Minibinder edits against the Collembola Replication protein A 14 kDa subunit

Target sequence: MSTEGVARQRVNGALMNQYHGKPICVLGYILKADGGTSFQVKSSDGAQINVRLKQPISEPLSGLVEVYGIGQGKNLVLADGYTTFAEEVSAKFDIVTYNEYVKLINTTDEDNPWKLRT

Starting binder sequence: MKLRIILEDGEELVKEVDIEEVETAEKLAEVAVELLEEYLEENGLDDYDAILIFIYSASTYDPSEGEYPAMADVYFPGKNEPYTIRMLIKLE

Computed backbone of the complex, before any changes:
Amino acid sequence: MSTEGVARQRVNGALMNQYHGKPICVLGYILKADGGTSFQVKSSDGAQINVRLKQPISEPLSGLVEVYGIGQGKNLVLADGYTTFAEEVSAKFDIVTYNEYVKLINTTDEDNPWKLRT
Amino acid sequence: MKLRIILEDGEELVKEVDIEEVETAEKLAEVAVELLEEYLEENGLDDYDAILIFIYSASTYDPSEGEYPAMADVYFPGKNEPYTIRMLIKLE
């Protein structure tokens, strides 16, 4: 095992602006997909996020999606990829708890209850 | 019973557990962290600051279902972004 994968911070809509120009991961539900190079996602805090891909979408998108890319301002991701989830996983996914997890991991060290082992 | 973690790279981590050790999603996550700590340390990656696990179906967790998609975010010193490991946790 190695750590050579790309590190990406999980964000919700409220955190997008802090991560302008940085690699991020946004998880949410497909709101609209036009079959071209863009779609819209309702992030874990309910924000509408526009996603722009460099390549056309090759399959219908619905349900839960995890988007990887560079954040652009408050509501756009210049995406280099995404992961879809099986319908049964999407149906059981605890988006409310996920949003709390996103908020927690973006808390400063002083406020982070997930203090590292020492 | 066995708790088995199947990592994206095909590695499998296994531990014998009692039903009490996995009766809640929080307890399942604690066992999973223990296994991941051992795995990372065995692979020379023992300089992590934290491992955080999210069980995708935590709010409806039922030990009888036996399969739990999950992810672990591993934080290393000096980095604000985690390294994410995806996995399937199985109880058998």
């Amino acid at each position: 095992m190695s750590t050579e994968g790309v590190a990406r911070q999980r964000v919700n809509g409220a955190l997008m602006n802090q991560y302008h120009g940085k690699p991020i991961c946004v998880l949410g539900y497909i709101l609209k997909a036009d079959g071209g190079t863009s779609f819209q996602v309702k992030s874990s805090d309910g924000a509408q996020i526009n996603v722009r891909l460099k390549q056309p979408i090759s399959e219908p998108l619905s349900g839960l999606v995890e988007v990887y890319g560079i954040g652009q301002g408050k509501n756009l991701v210049l995406a280099d990829g995404y992961t879809t989830f099986a319908e049964e996983v999407s149906a059981k996914f605890d988006i409310v708890t996920y949003n709390e997890y996103v908020k927690l991991i973006n808390t400063t060290d002083e406020d982070n209850p997930w203090k590292l082992r020492t | 019973m066995k708790l088995r973690i199947i990592l994206e790279d095909g590695e499998e981590l296994v531990k014998e557990v009692d039903i009490e050790e996995v009766e809640t999603a929080e307890k399942l996550a604690e066992v999973a962290v223990e296994l991941l700590e051992e795995y990372l340390e065995e692979n020379g990656l023992d300089d992590y600051d934290a491992i955080l696990i999210f069980i995708y179906s935590a709010s409806t967790y039922d030990p009888s279902e036996g399969e739990y998609p999950a992810m672990a975010d591993v934080y290393f010193p000096g980095k604000n972004e985690p390294y994410t490991i995806r996995m399937l946790i199985k109880l058998e």

All structures and outcomes here were computed rather than measured, so experiments might show different effects on binding.

1. The first mutant changed the binder's Lys27 to Asp, Tyr56 to Phe and Ala58 to Gly. The predicted effect was negative, and the starting design remained the current lead. Tyr56 had rested against target Phe85 and Phe93, Ala58 had grazed Asp94, and Lys27 had made no steady contact. The mutant could not be placed reliably, and no single edit could be blamed.

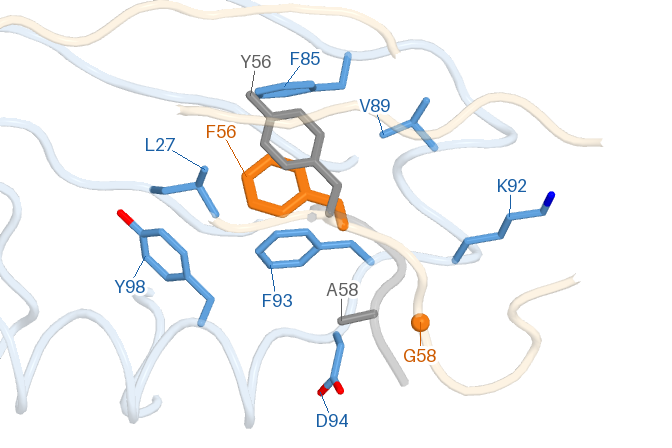
Tyr56 to Phe and Ala58 to Gly near target Phe85, Phe93 and Asp94, with old side chains gray, new ones orange and target residues blue. These views use one predicted model apiece and draw its polar contacts as dashes; some don't hold up in repeat predictions, and the text doesn't count them.

2. Tyr56 to Lys, Tyr75 to Phe and Tyr83 to Arg together gave a predicted loss and were dropped. No dependable binding arrangement emerged. A charged lysine seemed ill suited to the target's phenylalanines beside Tyr56, but binder Tyr83 had also packed on target Thr3 and Gly5, so the cause stayed open.

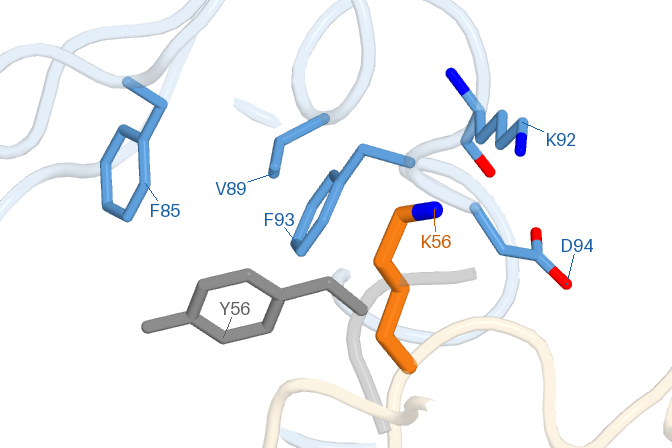
Tyr56 to Lys beside target Phe85, Val89 and Phe93.

3. Leu40 to Lys, Leu45 to Phe and Phe54 to Tyr were expected to reduce affinity and were not kept. Both leucines had touched target Met1, while the binder's strand residue Phe54 had nestled among target Phe93, Thr97, Tyr98 and Tyr101. Each edit altered a nonpolar contact, and the modelled complex became uncertain.

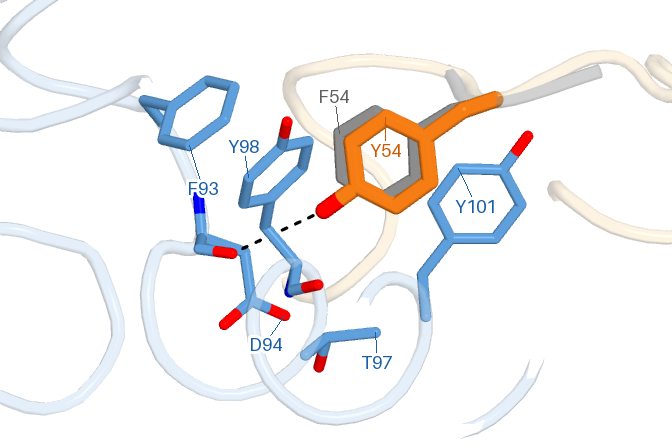
Phe54 to Tyr among target Phe93, Thr97, Tyr98 and Tyr101.

4. Asp49 to Asn, Tyr83 to Met and Arg86 to Leu were predicted to be harmful, leaving the current lead unchanged. Binder Arg86 had formed a salt bridge with target Glu66 and a hydrogen bond with Tyr68, which a leucine side chain cannot do. That may have contributed, though the mutant had no reliable placement and the edits were not separated.

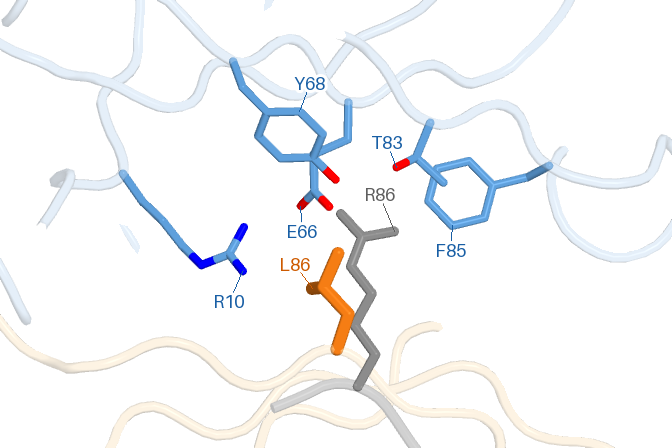
Arg86 to Leu near target Arg10, Glu66 and Tyr68.

5. Asp73 to Thr produced a predicted gain, and this mutant became the current lead. On its binder strand, the aspartate had paired with target Arg10 and hydrogen-bonded to Tyr101. Threonine gave up the salt bridge but kept hydrogen bonding to Tyr101, now also through its backbone, and packed against Ile105. Binder Tyr75 gained a hydrogen bond to the Ile105 backbone, while binder Glu81 lost its packing on target Gln9. Threonine's mix of hydroxyl and methyl probably suited this partly nonpolar helix face.

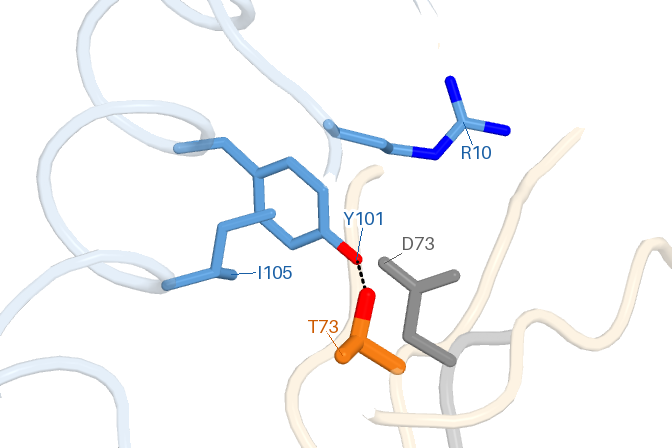
Asp73 to Thr with target Arg10, Tyr101 and Ile105.

6. Phe54 to Tyr, alone this time, brought a large predicted loss and was discarded. The model no longer settled on a complex. The only addition was a hydroxyl, suggesting that the target's cluster of Phe93, Thr97, Tyr98 and Tyr101 lacked room or a bonding partner for it.

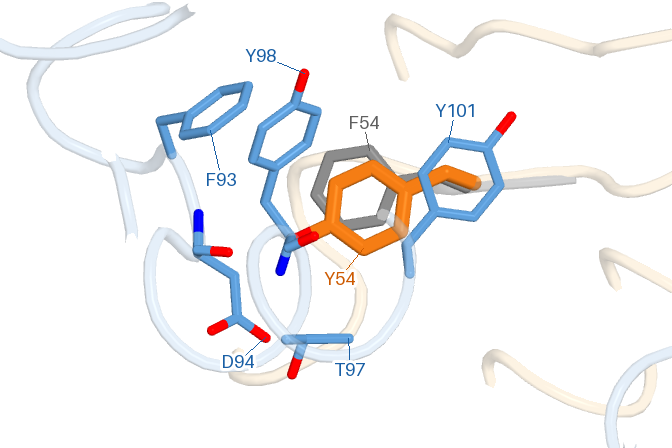
Phe54 to Tyr, overlaid on the earlier design's pose, among target Phe93, Thr97, Tyr98 and Tyr101.

7. For Asp49 to Asn, Ala58 to Gly and Phe76 to Pro, the predicted effect was strongly negative, and the current lead stood. The original residues had only brushed target Lys115, Asp94 and Met1, respectively, which hardly explained why the mutant's placement became unreliable. Proline in a strand or glycine in a loop might have unsettled the binder's backbone.

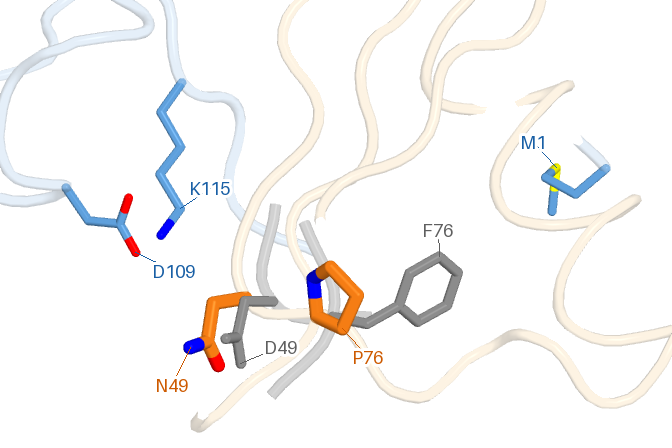
Asp49 to Asn and Phe76 to Pro, overlaid on the earlier design's pose, with target Met1, Asp109 and Lys115.

8. Glu65 to Gln was expected to reduce affinity and was set aside. From a binder loop, the glutamate had formed a salt bridge with target Lys92, whereas glutamine held no steady contact. As the two are similar in size, the negative charge was probably what mattered.

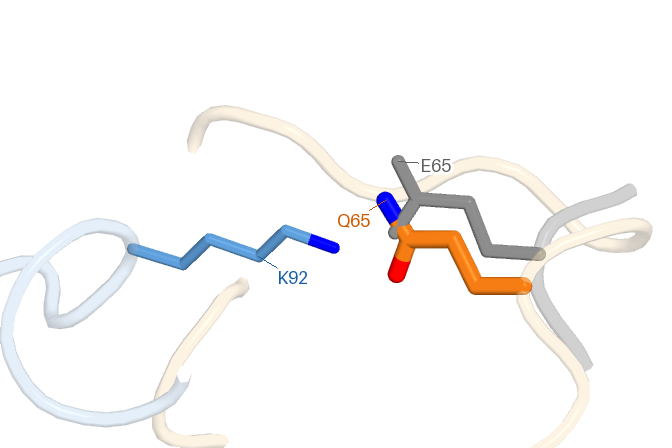
Glu65 to Gln near target Lys92.

9. Tyr56 to Leu, Thr73 back to Asp and Arg86 to Asn were predicted to be very harmful, so none was carried forward. The edits removed the ring lying against target Val89 and Phe93, the threonine packed on Ile105 and the charge paired with Glu66. With no trustworthy complex, their shares could not be assigned.

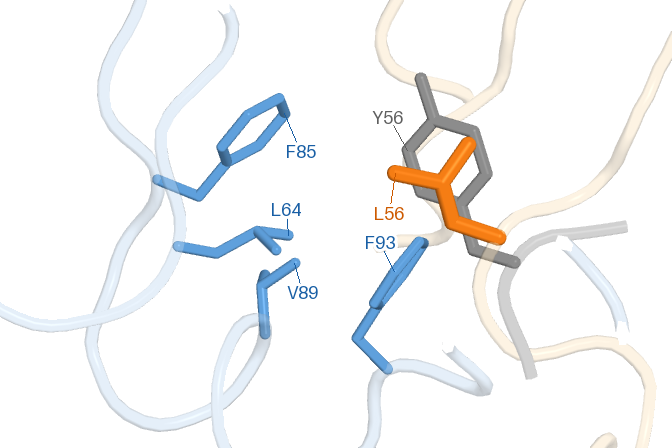
Tyr56 to Leu near target Phe85, Val89 and Phe93.

10. Ala58 to Gly by itself gave a large predicted loss and was rejected. The mutant had no convincing placement, which alanine's faint contact with target Asp94 did not explain. Glycine may have loosened the binder loop carrying Tyr56, whose backbone bonded to that of Asp94. This edit could also have accounted for the predicted losses in mutants 1 and 7.

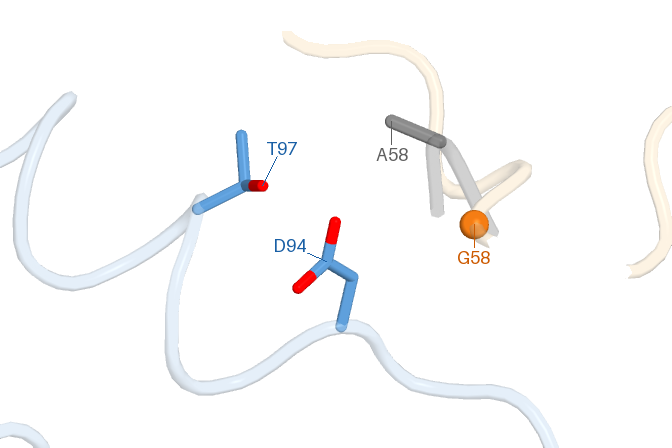
Ala58 to Gly, overlaid on the earlier design's pose, near target Asp94 and Thr97.

11. Phe54 to Leu was expected to reduce affinity sharply, and phenylalanine stayed. Leucine preserved nonpolar character, yet the binder could no longer be positioned with confidence. Together with the tyrosine result, this suggested that target Phe93, Thr97, Tyr98 and Tyr101 selected for shape as well, favoring a flat, unsubstituted ring.

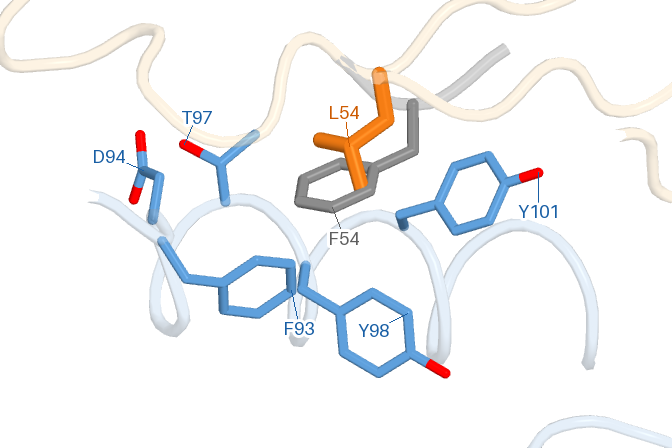
Pocket view of Phe54 to Leu with target Phe93, Thr97, Tyr98 and Tyr101.

12. With Pro82 to Asp the predicted effect was strongly positive, making this mutant the current lead. Proline had simply packed on target Gln9; aspartate hydrogen-bonded to it and also touched Trp114. Binder Leu52 gained packing on target Tyr101, although binder Tyr75 lost its contacts with Ile105. The new polar contact plausibly helped, as may removing proline's backbone constraint from a strand.

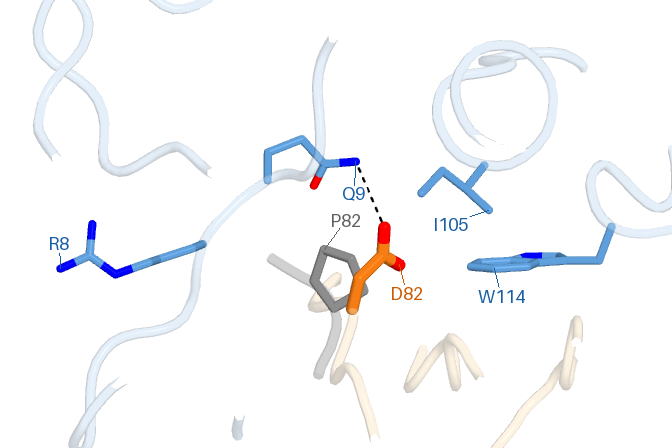
Pro82 to Asp with target Arg8, Gln9, Ile105 and Trp114.

13. Arg86 to Lys was predicted to be harmless but of no benefit, and it was not adopted. In the current lead, the arginine made only marginal contact with target Glu66 and Tyr68. Lysine formed a salt bridge with Glu66 but also sat near the target's positively charged Arg10, so attraction and repulsion may have cancelled.

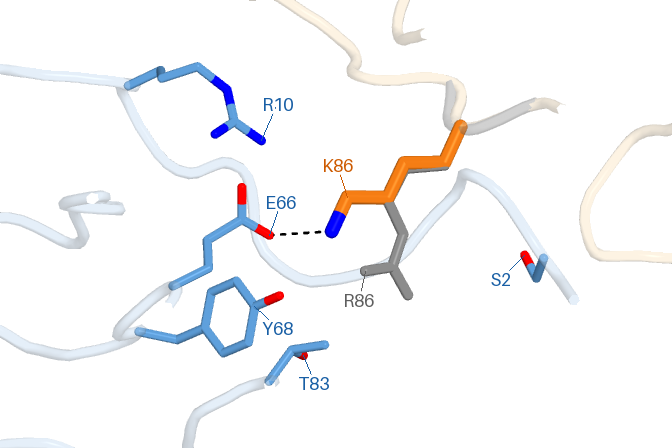
Arg86 to Lys near target Arg10, Glu66 and Tyr68.

14. Tyr56 to Leu alone led to a large predicted loss, and tyrosine was retained. Leucine kept the backbone hydrogen bond to target Asp94 and the packing on Phe93, but lost Phe85 and Val89. New packing of binder Thr73 on target Tyr101 did not compensate. The smaller side chain apparently could not span this nonpolar patch.

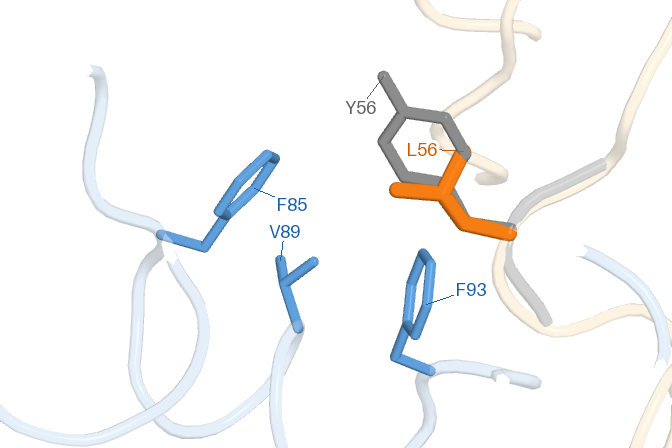
Tyr56 to Leu against target Phe85, Val89 and Phe93.

15. Ala50 to Met, Glu65 to Phe and Glu81 to Asp were expected to reduce affinity greatly, and the current lead held. The original residues had met target Trp114, Lys92 and Ala7, respectively, and the mutant gave no reliable complex. Losing the Lys92 salt bridge fitted the result of mutant 8, though methionine crowding Trp114 or the shorter acid at binder position 81 could also have mattered.

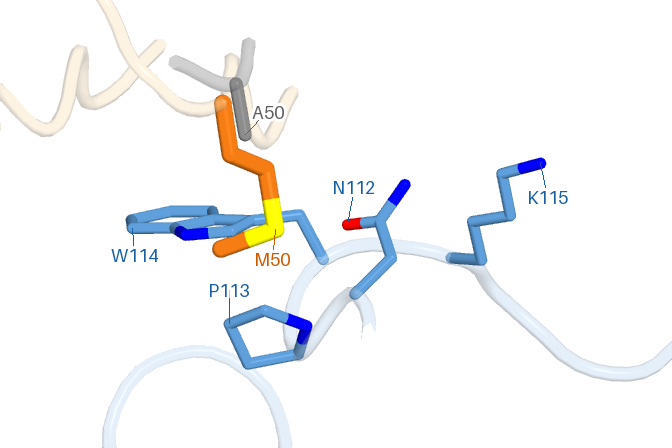
Ala50 to Met, overlaid on the earlier design's pose, near target Pro113, Trp114 and Lys115.

16. Ile51 to Met left predicted affinity essentially unchanged and was not kept. Isoleucine had made no steady target contact from its strand, and methionine only skimmed target Trp114. A new hydrogen bond from binder Tyr39 to the backbone of target Met1 brought no evident benefit.

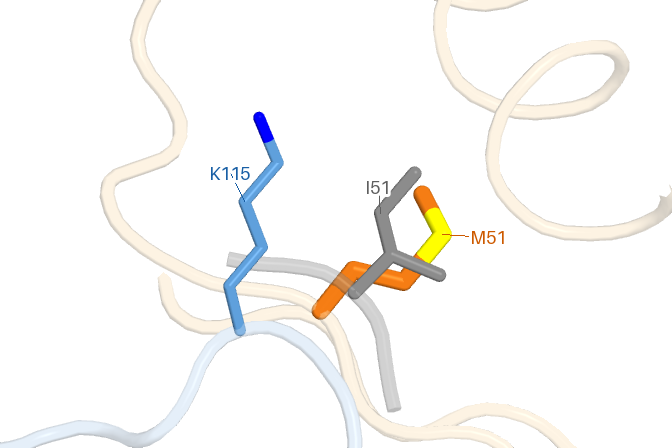
Ile51 to Met near target Lys115.

17. Val33 to Glu, Glu81 to Ala and Arg86 to Lys were expected to enhance affinity, and all were carried forward. On a binder helix, Val33 had made no steady contact, whereas glutamate formed a salt bridge with target Arg117. Binder position 81 went from packing on target Ala7 to grazing it, and Lys86 paired with target Glu66. Since the lysine edit had been neutral alone, the Arg117 pairing was an appealing explanation, but no mutant isolated it.

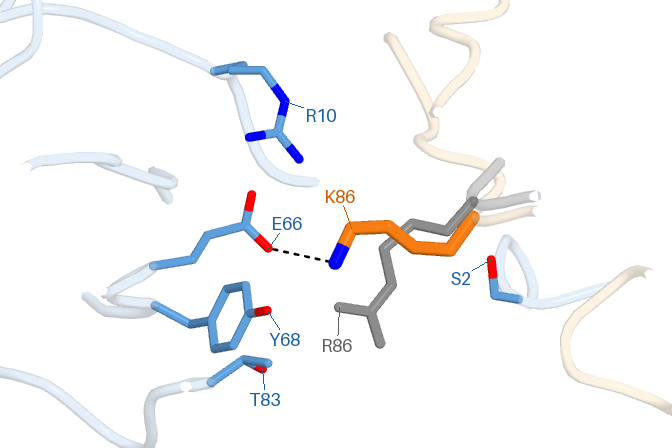
Arg86 to Lys with target Ser2, Arg10, Glu66 and Tyr68.

Mutant 17 was the best design overall, with a confidently modelled interface and a large predicted gain over the start. It carried Val33 to Glu, Asp73 to Thr, Glu81 to Ala, Pro82 to Asp and Arg86 to Lys.

Final binder sequence: MKLRIILEDGEELVKEVDIEEVETAEKLAEVAEELLEEYLEENGLDDYDAILIFIYSASTYDPSEGEYPAMATVYFPGKNADYTIKMLIKLE

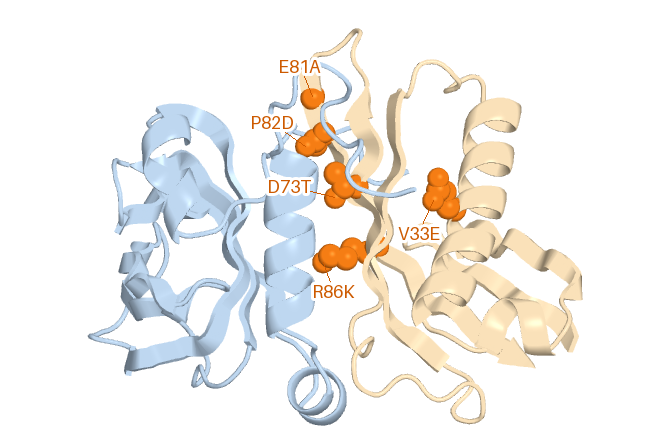
The whole final complex, with the target pale blue, the binder pale orange and side chains that differ from the start as orange spheres.

The predictions favored a binder built around the target's aromatic surface. They preferred phenylalanine at binder position 54, among target Phe93, Thr97, Tyr98 and Tyr101, and a large ring at 56, where tyrosine covered Phe85, Val89 and Phe93. Threonine at 73 supplied both hydrogen bonding to target Tyr101 and packing on Ile105. Binder Leu52 and Met71 extended this nonpolar face, though neither was varied.

Around that core, the predictions favored acids at binder position 65, facing target Lys92, and at 82, facing Gln9. Glutamate at 33, opposite target Arg117, had support only in combination, and either arginine or lysine served at 86 near Glu66. The edits to avoid, judged singly by their predicted losses, were tyrosine or leucine at 54, leucine at 56, glycine at 58 and the neutral glutamine at 65.